User: The target is a DUF5082 family protein from Salipaludibacillus.

Target sequence: MITDVSSLNNQITNLRSSIYSMNQQVSLKTEEISRLKMALSDLNGYSSEFDSSKKLCLMPELTAKTWFGSLASKFQSFQSGDLQRGYLALSQNQLNNVIANVEEKISTLESSVNQLERNISSHNTRINQLTEQRNQELRRT

Starting minibinder: MSKKEKKKAAAKAKFEEELKLFKKMEEFLRELRKEGGDDDDDEEIEKQLEELRKKIELVKDIVLEYL

Structure prediction before any mutation:
Amino acid sequence: MITDVSSLNNQITNLRSSIYSMNQQVSLKTEEISRLKMALSDLNGYSSEFDSSKKLCLMPELTAKTWFGSLASKFQSFQSGDLQRGYLALSQNQLNNVIANVEEKISTLESSVNQLERNISSHNTRINQLTEQRNQELRRT
Amino acid sequence: MSKKEKKKAAAKAKFEEELKLFKKMEEFLRELRKEGGDDDDDEEIEKQLEELRKKIELVKDIVLEYL
Repeated sequence: MITDVSSLNNQITNLRSSIYSMNQQVSLKTEEISRLKMALSDLNGYSSEFDSSKKLCLMPELTAKTWFGSLASKFQSFQSGDLQRGYLALSQNQLNNVIANVEEKISTLESSVNQLERNISSHNTRINQLTEQRNQELRRT
Repeated sequence: MSKKEKKKAAAKAKFEEELKLFKKMEEFLRELRKEGGDDDDDEEIEKQLEELRKKIELVKDIVLEYL
């Protein structure tokens, strides 16, 4: 137990300095979370718009206007196969990986903010305890 | 090469592969037109293909930015 007023004051000062630093970290991380959530909304919109255009990979349609023998059949197989499948894979494999990475970063930042806020609360409780101990010691002297 | 640079190069290659398939599609269309196909909608078809190419380029840029 610390009963020296000077030692109690030093502990309080150290805790206050730590709280100041943690509050600055919370502010920066909260702002970054906000920016990433806005980016995530945009990324999901880009993914939806990209996928909605997948039918354009099947244009032109070669049935009524442009169909010609085995070359046309090879073209249709190319459209529905490599072209459209590759188009969708760009969002399903590439863009969705980016979206998942952004979501993970948001989750990590949120966990960090939550821990910082718990630490700030604990430090404030300890400051209150040390302040009462210092006040008692000052009344004895 | 860093792990991040390797991921970016691999992702860029996937987008470039699809853009090459669009170029192949254009070559197919030219060959079909030589066989006397109806091409009344050539301007509209070219607009649709350019729209898809632009979407692929946009998503490529977004993926490379956030990767």

Expert: The structures and binding effects described here may be plausible, but all are computed, not measured.

User: With the starting binder as the reference, what do K55I and Y66F do? Binder Lys55 forms a salt bridge with target Glu49 and touches Phe50 and Ser53, while binder Tyr66 rests against target Ala39, Leu43 and Val98.

Expert: The pair is predicted to be strongly deleterious, and no reliable bound arrangement emerges. Isoleucine cannot form the salt bridge and phenylalanine lacks tyrosine's hydroxyl, so either loss might contribute.

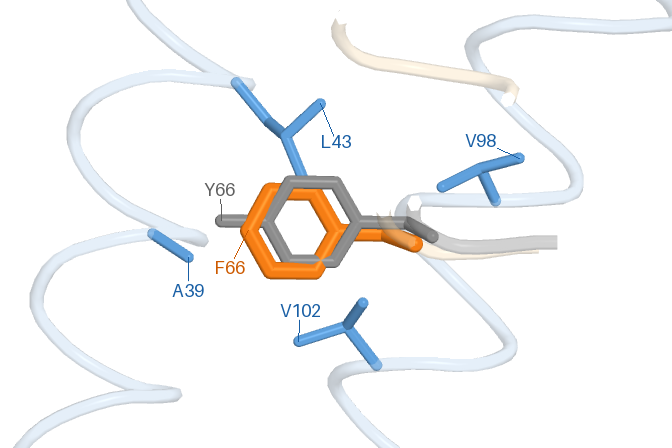
Y66F near target Ala39, Leu43 and Val98, with the old side chain gray, the new one orange and target residues blue. Dashes in these pictures mark polar contacts in a single prediction; the discussion ignores those that don't recur across predictions.

User: What about Y66F with A11M? Binder Ala11 only grazes target Gln94.

Expert: This variant is predicted to be deleterious. Met11 reaches target Gln94, but Phe66 sits against target Leu36 and Ala39, leaving Leu43 and Val98. Giving up those hydrophobic partners may outweigh the gain.

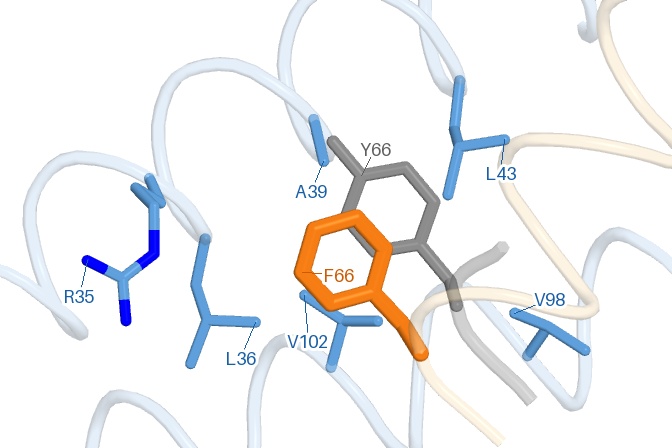
Y66F among target Leu36, Ala39, Leu43 and Val98.

User: And V59W with Y66V? Binder Val59 touches target Phe50 and Leu95.

Expert: The prediction is strongly deleterious, with no dependable placement of the binder. Tryptophan may be too bulky for that site, while valine may be too short to replace Tyr66.

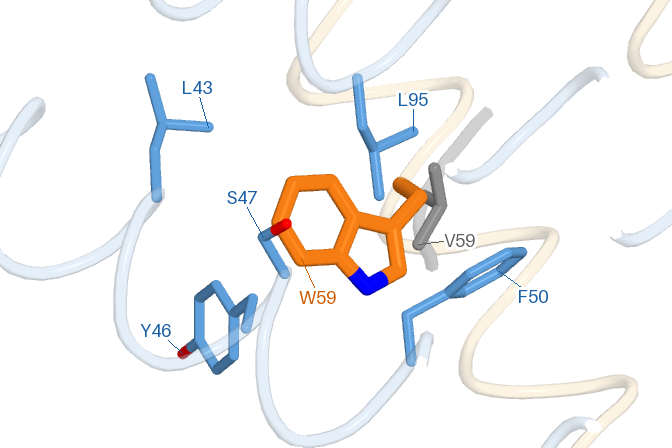
V59W near target Tyr46, Phe50 and Leu95.

User: Suppose M25F, V59T and Y66F come together. Binder Met25 lies against target Phe75, Phe78 and Leu83.

Expert: Together they are predicted to be strongly deleterious. Phe25 keeps those partners and adds target Gln79. Thr59 hydrogen-bonds to target Tyr46 but leaves Leu95, and Phe66 trades target Leu43 for Val102. These contacts don't explain so large a drop.

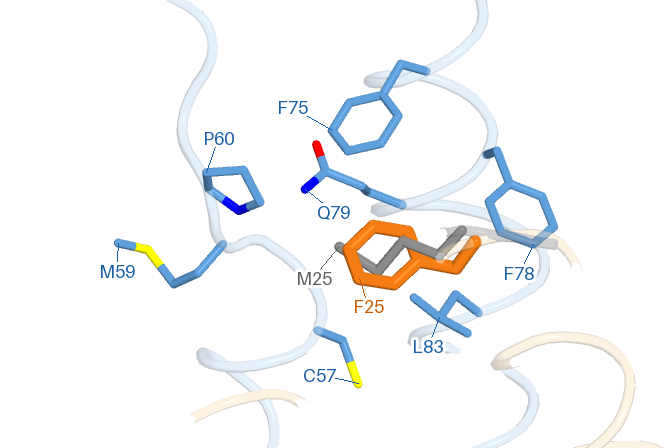
M25F beside target Phe75, Phe78, Gln79 and Leu83.

User: What if K14L accompanies M25F and V59T instead? Binder Lys14 touches target Gln94.

Expert: Again the predicted effect is strongly deleterious, and the binding mode is uncertain. Leucine may suit the polar glutamine poorly, but the three changes cannot be separated.

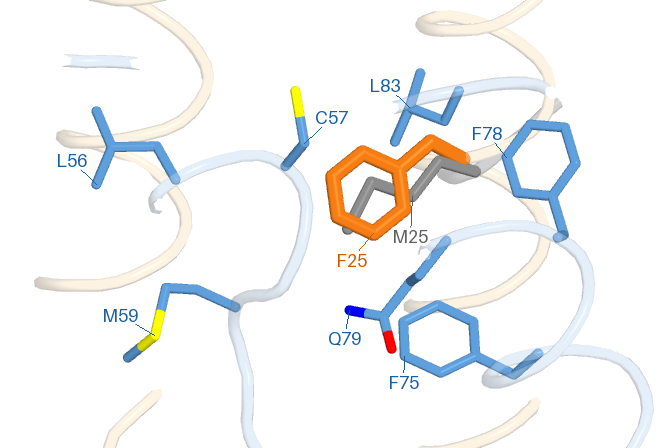
M25F near target Phe75, Phe78 and Leu83.

User: How does M25F fare with Y66D?

Expert: That combination is predicted to be deleterious. Phe25 retains methionine's partners. Asp66 touches target Val98 and hydrogen-bonds to Asn101 but loses Ala39 and Leu43, suggesting that a small charged residue covers this hydrophobic patch poorly.

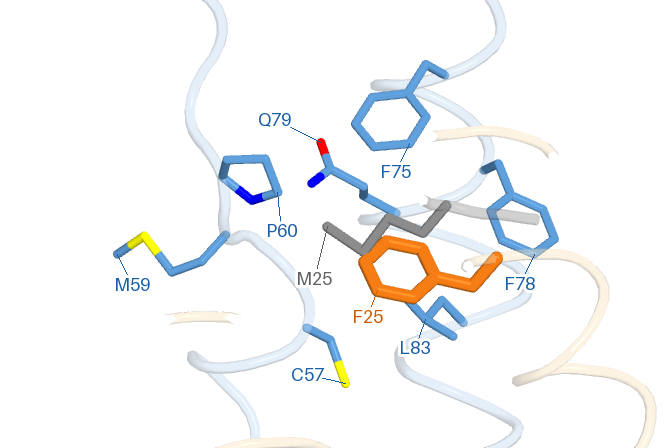
M25F with target Phe75, Phe78 and Leu83.

User: Consider E35L and V63A. Binder Glu35 brushes target Phe68 and Leu71, and binder Val63 contacts target Gln94, Leu95 and Val98.

Expert: These changes are predicted to be strongly deleterious. Leu35 meets target Phe68, but Ala63 retains only Val98. Removing two methyl groups probably leaves a gap in the interface.

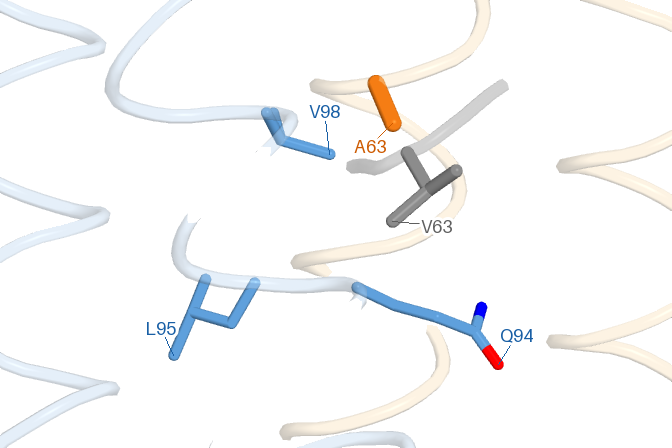
V63A facing target Gln94, Leu95 and Val98.

User: What about F15Y, E31R and I62V? Binder Phe15 sits against target Leu90 and Gln94, binder Glu31 skims target Leu71, and binder Ile62 touches target Tyr46.

Expert: The trio is predicted to be deleterious. Arg31 settles against target Leu71 and Val62 touches target Tyr46 and Phe50, but Tyr15 makes only glancing contact with Leu90. Its added hydroxyl may fit poorly there.

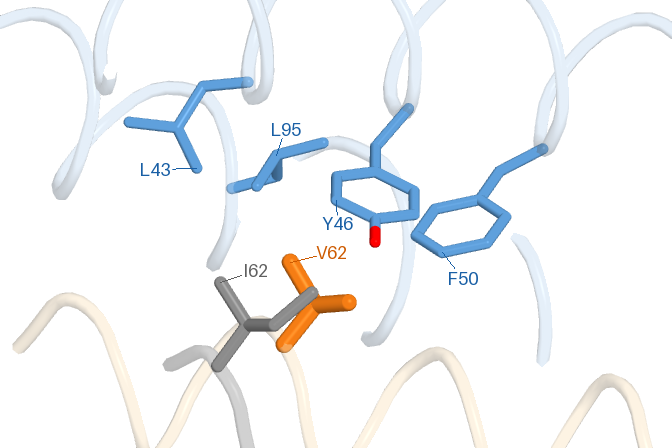
I62V near target Tyr46 and Phe50.

User: And A11H with Q48V? Binder Gln48 lies against target Leu56.

Expert: A deleterious effect is predicted. His11 hydrogen-bonds to target Gln94, and Val48 exchanges target Leu56 for Met59 and Pro60. The contacts offer no clear reason for the decline.

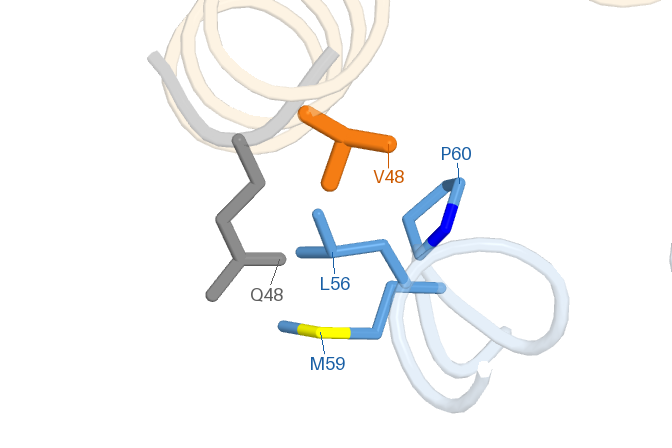
Q48V near target Leu56, Met59 and Pro60.

User: What happens when M25F is paired with L58K? Binder Leu58 has no consistent target partner.

Expert: This pair is predicted to be beneficial, and the variant becomes the reference. Phe25 contacts target Phe75, Phe78, Gln79 and Leu83, while Lys58 reaches target Tyr46. An aromatic ring plausibly suits that phenylalanine cluster, and lysine can lie along tyrosine with its charge exposed. Since earlier variants with M25F fared worse, it cannot simply take the credit.

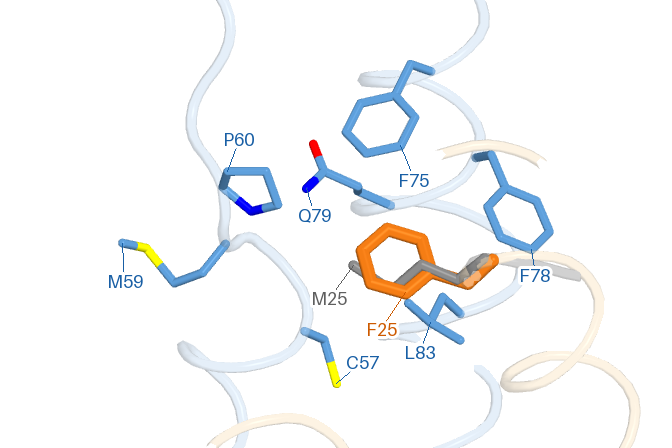
M25F among target Phe75, Phe78, Gln79 and Leu83.

User: On that reference, what do E18K, G37V and K58R do? Binder Glu18 touches target Gly86, Tyr87 and Leu90 and hydrogen-bonds to the Tyr87 backbone. Gly37, in the binder's loop, makes no lasting contact, and Lys58 has its contact with target Tyr46.

Expert: They are predicted to be beneficial, so all three enter the reference. The binder shifts on the target. Lys18 touches target Gly86 and Leu90 and hydrogen-bonds to Gln94, while Val37 grazes target Leu62. Arg58 keeps target Tyr46 and adds a salt bridge to target Asp42. The new polar links may help, although the shift obscures individual contributions.

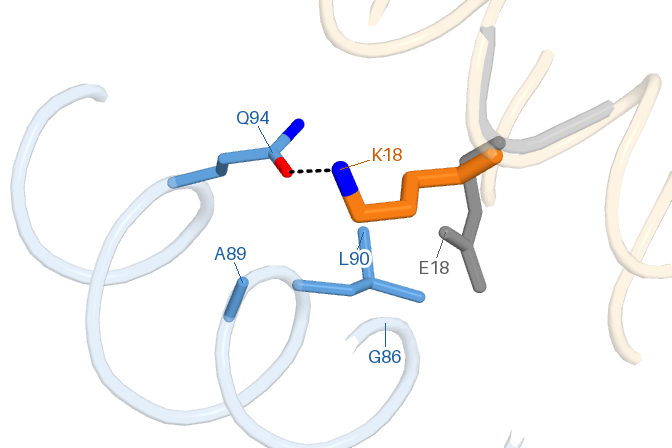
E18K near target Gly86, Leu90 and Gln94, with the old binder laid onto the new pose.

User: How about F15V, E35K and Q48D? Binder Phe15 now contacts target Leu90, Gln94 and Val98, binder Glu35 touches target Leu71, and binder Gln48 touches target Leu56.

Expert: The set is predicted to be strongly deleterious, leaving no trustworthy model of the complex. Valine probably cannot fill the space of Phe15's ring, and the altered charges could also matter.

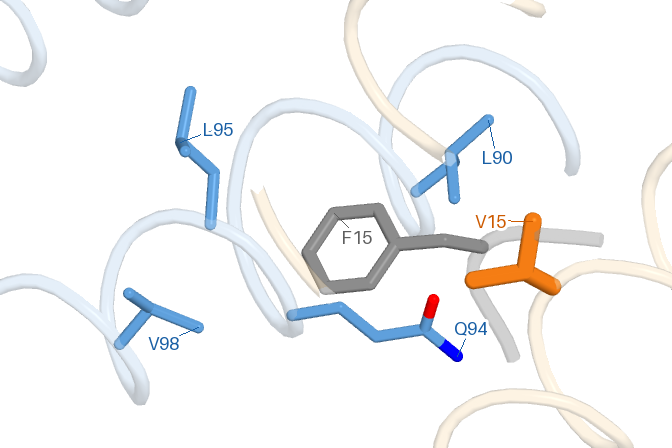
F15V near target Leu90, Gln94 and Val98.

User: Take K18N, L32Y and Y66F. Binder Lys18 has its hydrogen bond to target Gln94, and binder Leu32 touches target Leu62, Leu71 and Phe75. Binder Tyr66 now meets target Arg35, Leu36 and Ala39, with a backbone hydrogen bond to Lys105.

Expert: Their predicted effect is strongly deleterious. Asn18 barely reaches the target, and both hydrogen bonds disappear. Tyr32 contacts target Pro60, Leu62 and Trp67, abandoning Leu71 and Phe75. Asparagine may be too short, and tyrosine too large for leucine's site.

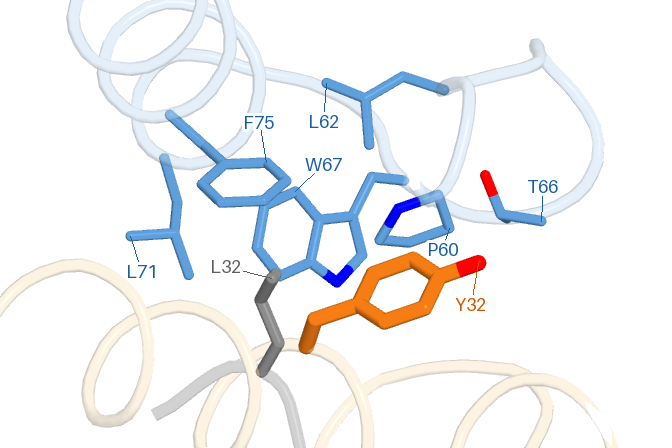
L32Y among target Pro60, Leu62, Trp67, Leu71 and Phe75.

User: What of K14G and F15Q? Binder Lys14 has a backbone hydrogen bond with target Gln94, next to Phe15's contacts with target Leu90 and Val98.

Expert: This variant is predicted to be strongly deleterious, and its position on the target is unresolved. Glycine may loosen the first helix, while glutamine puts a polar group against a hydrophobic surface.

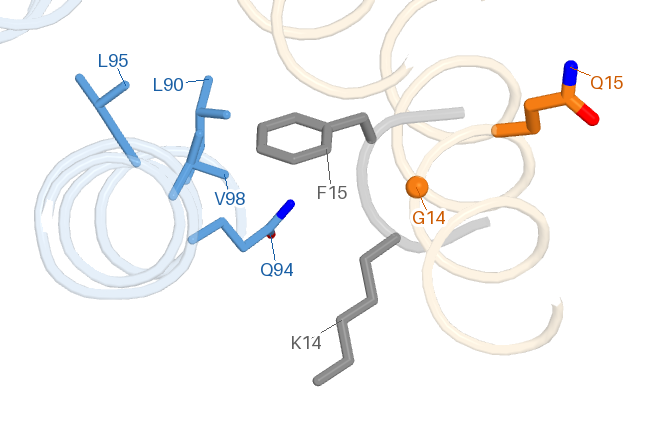
F15Q and K14G near target Leu90, Gln94 and Val98, with the variant laid onto the earlier design's pose.

User: And D42M with V59T? Binder Asp42 has no regular target contact, while binder Val59 now touches target Leu43, Tyr46, Leu95 and Val98.

Expert: The two are predicted to be beneficial and are carried into the reference. Met42 just brushes target Pro60, Thr59 keeps only Leu43 and Val98, and binder Leu67 gains target Lys105. These contacts don't readily explain the improvement. V59T also appeared in two much poorer variants, so its effect may depend on the pose or the accompanying changes.

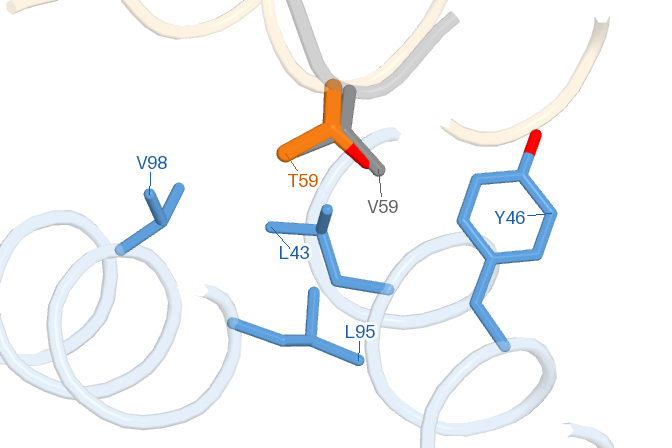
V59T near target Leu43, Tyr46, Leu95 and Val98.

User: What do L21M, K24F and R58K do? Binder Leu21 contacts target Phe78, Asp82, Leu83 and Gly86, binder Lys24 touches target Phe78, and binder Arg58 pairs with target Asp42 beside Tyr46.

Expert: They are predicted to be strongly deleterious, with no convincing bound structure. Two altered side chains may crowd target Phe78. Lysine at 58 was part of an earlier reference, so it seems unlikely to be the whole cause.

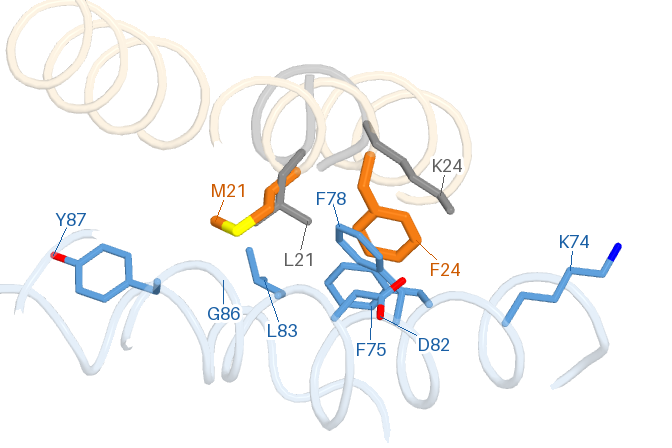
L21M and K24F near target Phe78, Asp82 and Leu83, with the variant laid onto the earlier design's pose.

User: Which design is best overall?

Expert: It is the reference carrying E18K, M25F, G37V, D42M, L58R and V59T, which is predicted to be far better than the start and has a confidently modelled interface.

Final sequence: MSKKEKKKAAAKAKFEEKLKLFKKFEEFLRELRKEGVDDDDMEEIEKQLEELRKKIERTKDIVLEYL

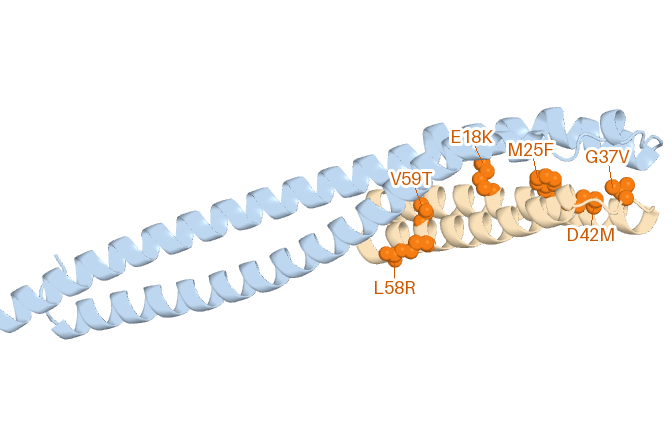
The whole final complex, with the target pale blue, the binder pale orange and side chains that differ from the start as orange spheres.

User: What does this target want from a binder?

Expert: The predictions favor two helices with closely fitted hydrophobic faces. On the first, binder Phe15 covers target Leu90 and Val98, while binder Leu21, Phe25, Phe28 and Leu32 cover the patch around target Leu71, Phe75, Phe78 and Leu83. On the second, they favor compact, branched side chains at binder positions 59 and 63 against target Val98, and tyrosine at 66 near target Arg35 and Leu36.

Long, positively charged side chains supply the modelled polar links: binder Lys18 to target Gln94, Lys55 to target Glu49, and Arg58 to target Asp42.

The predictions disfavor replacing binder Phe15 or Tyr66, shortening Lys18 or Val63, removing Lys55's charge, and putting large aromatics at 32 or 59. Every variant combines changes, so these preferences for individual positions remain inferences.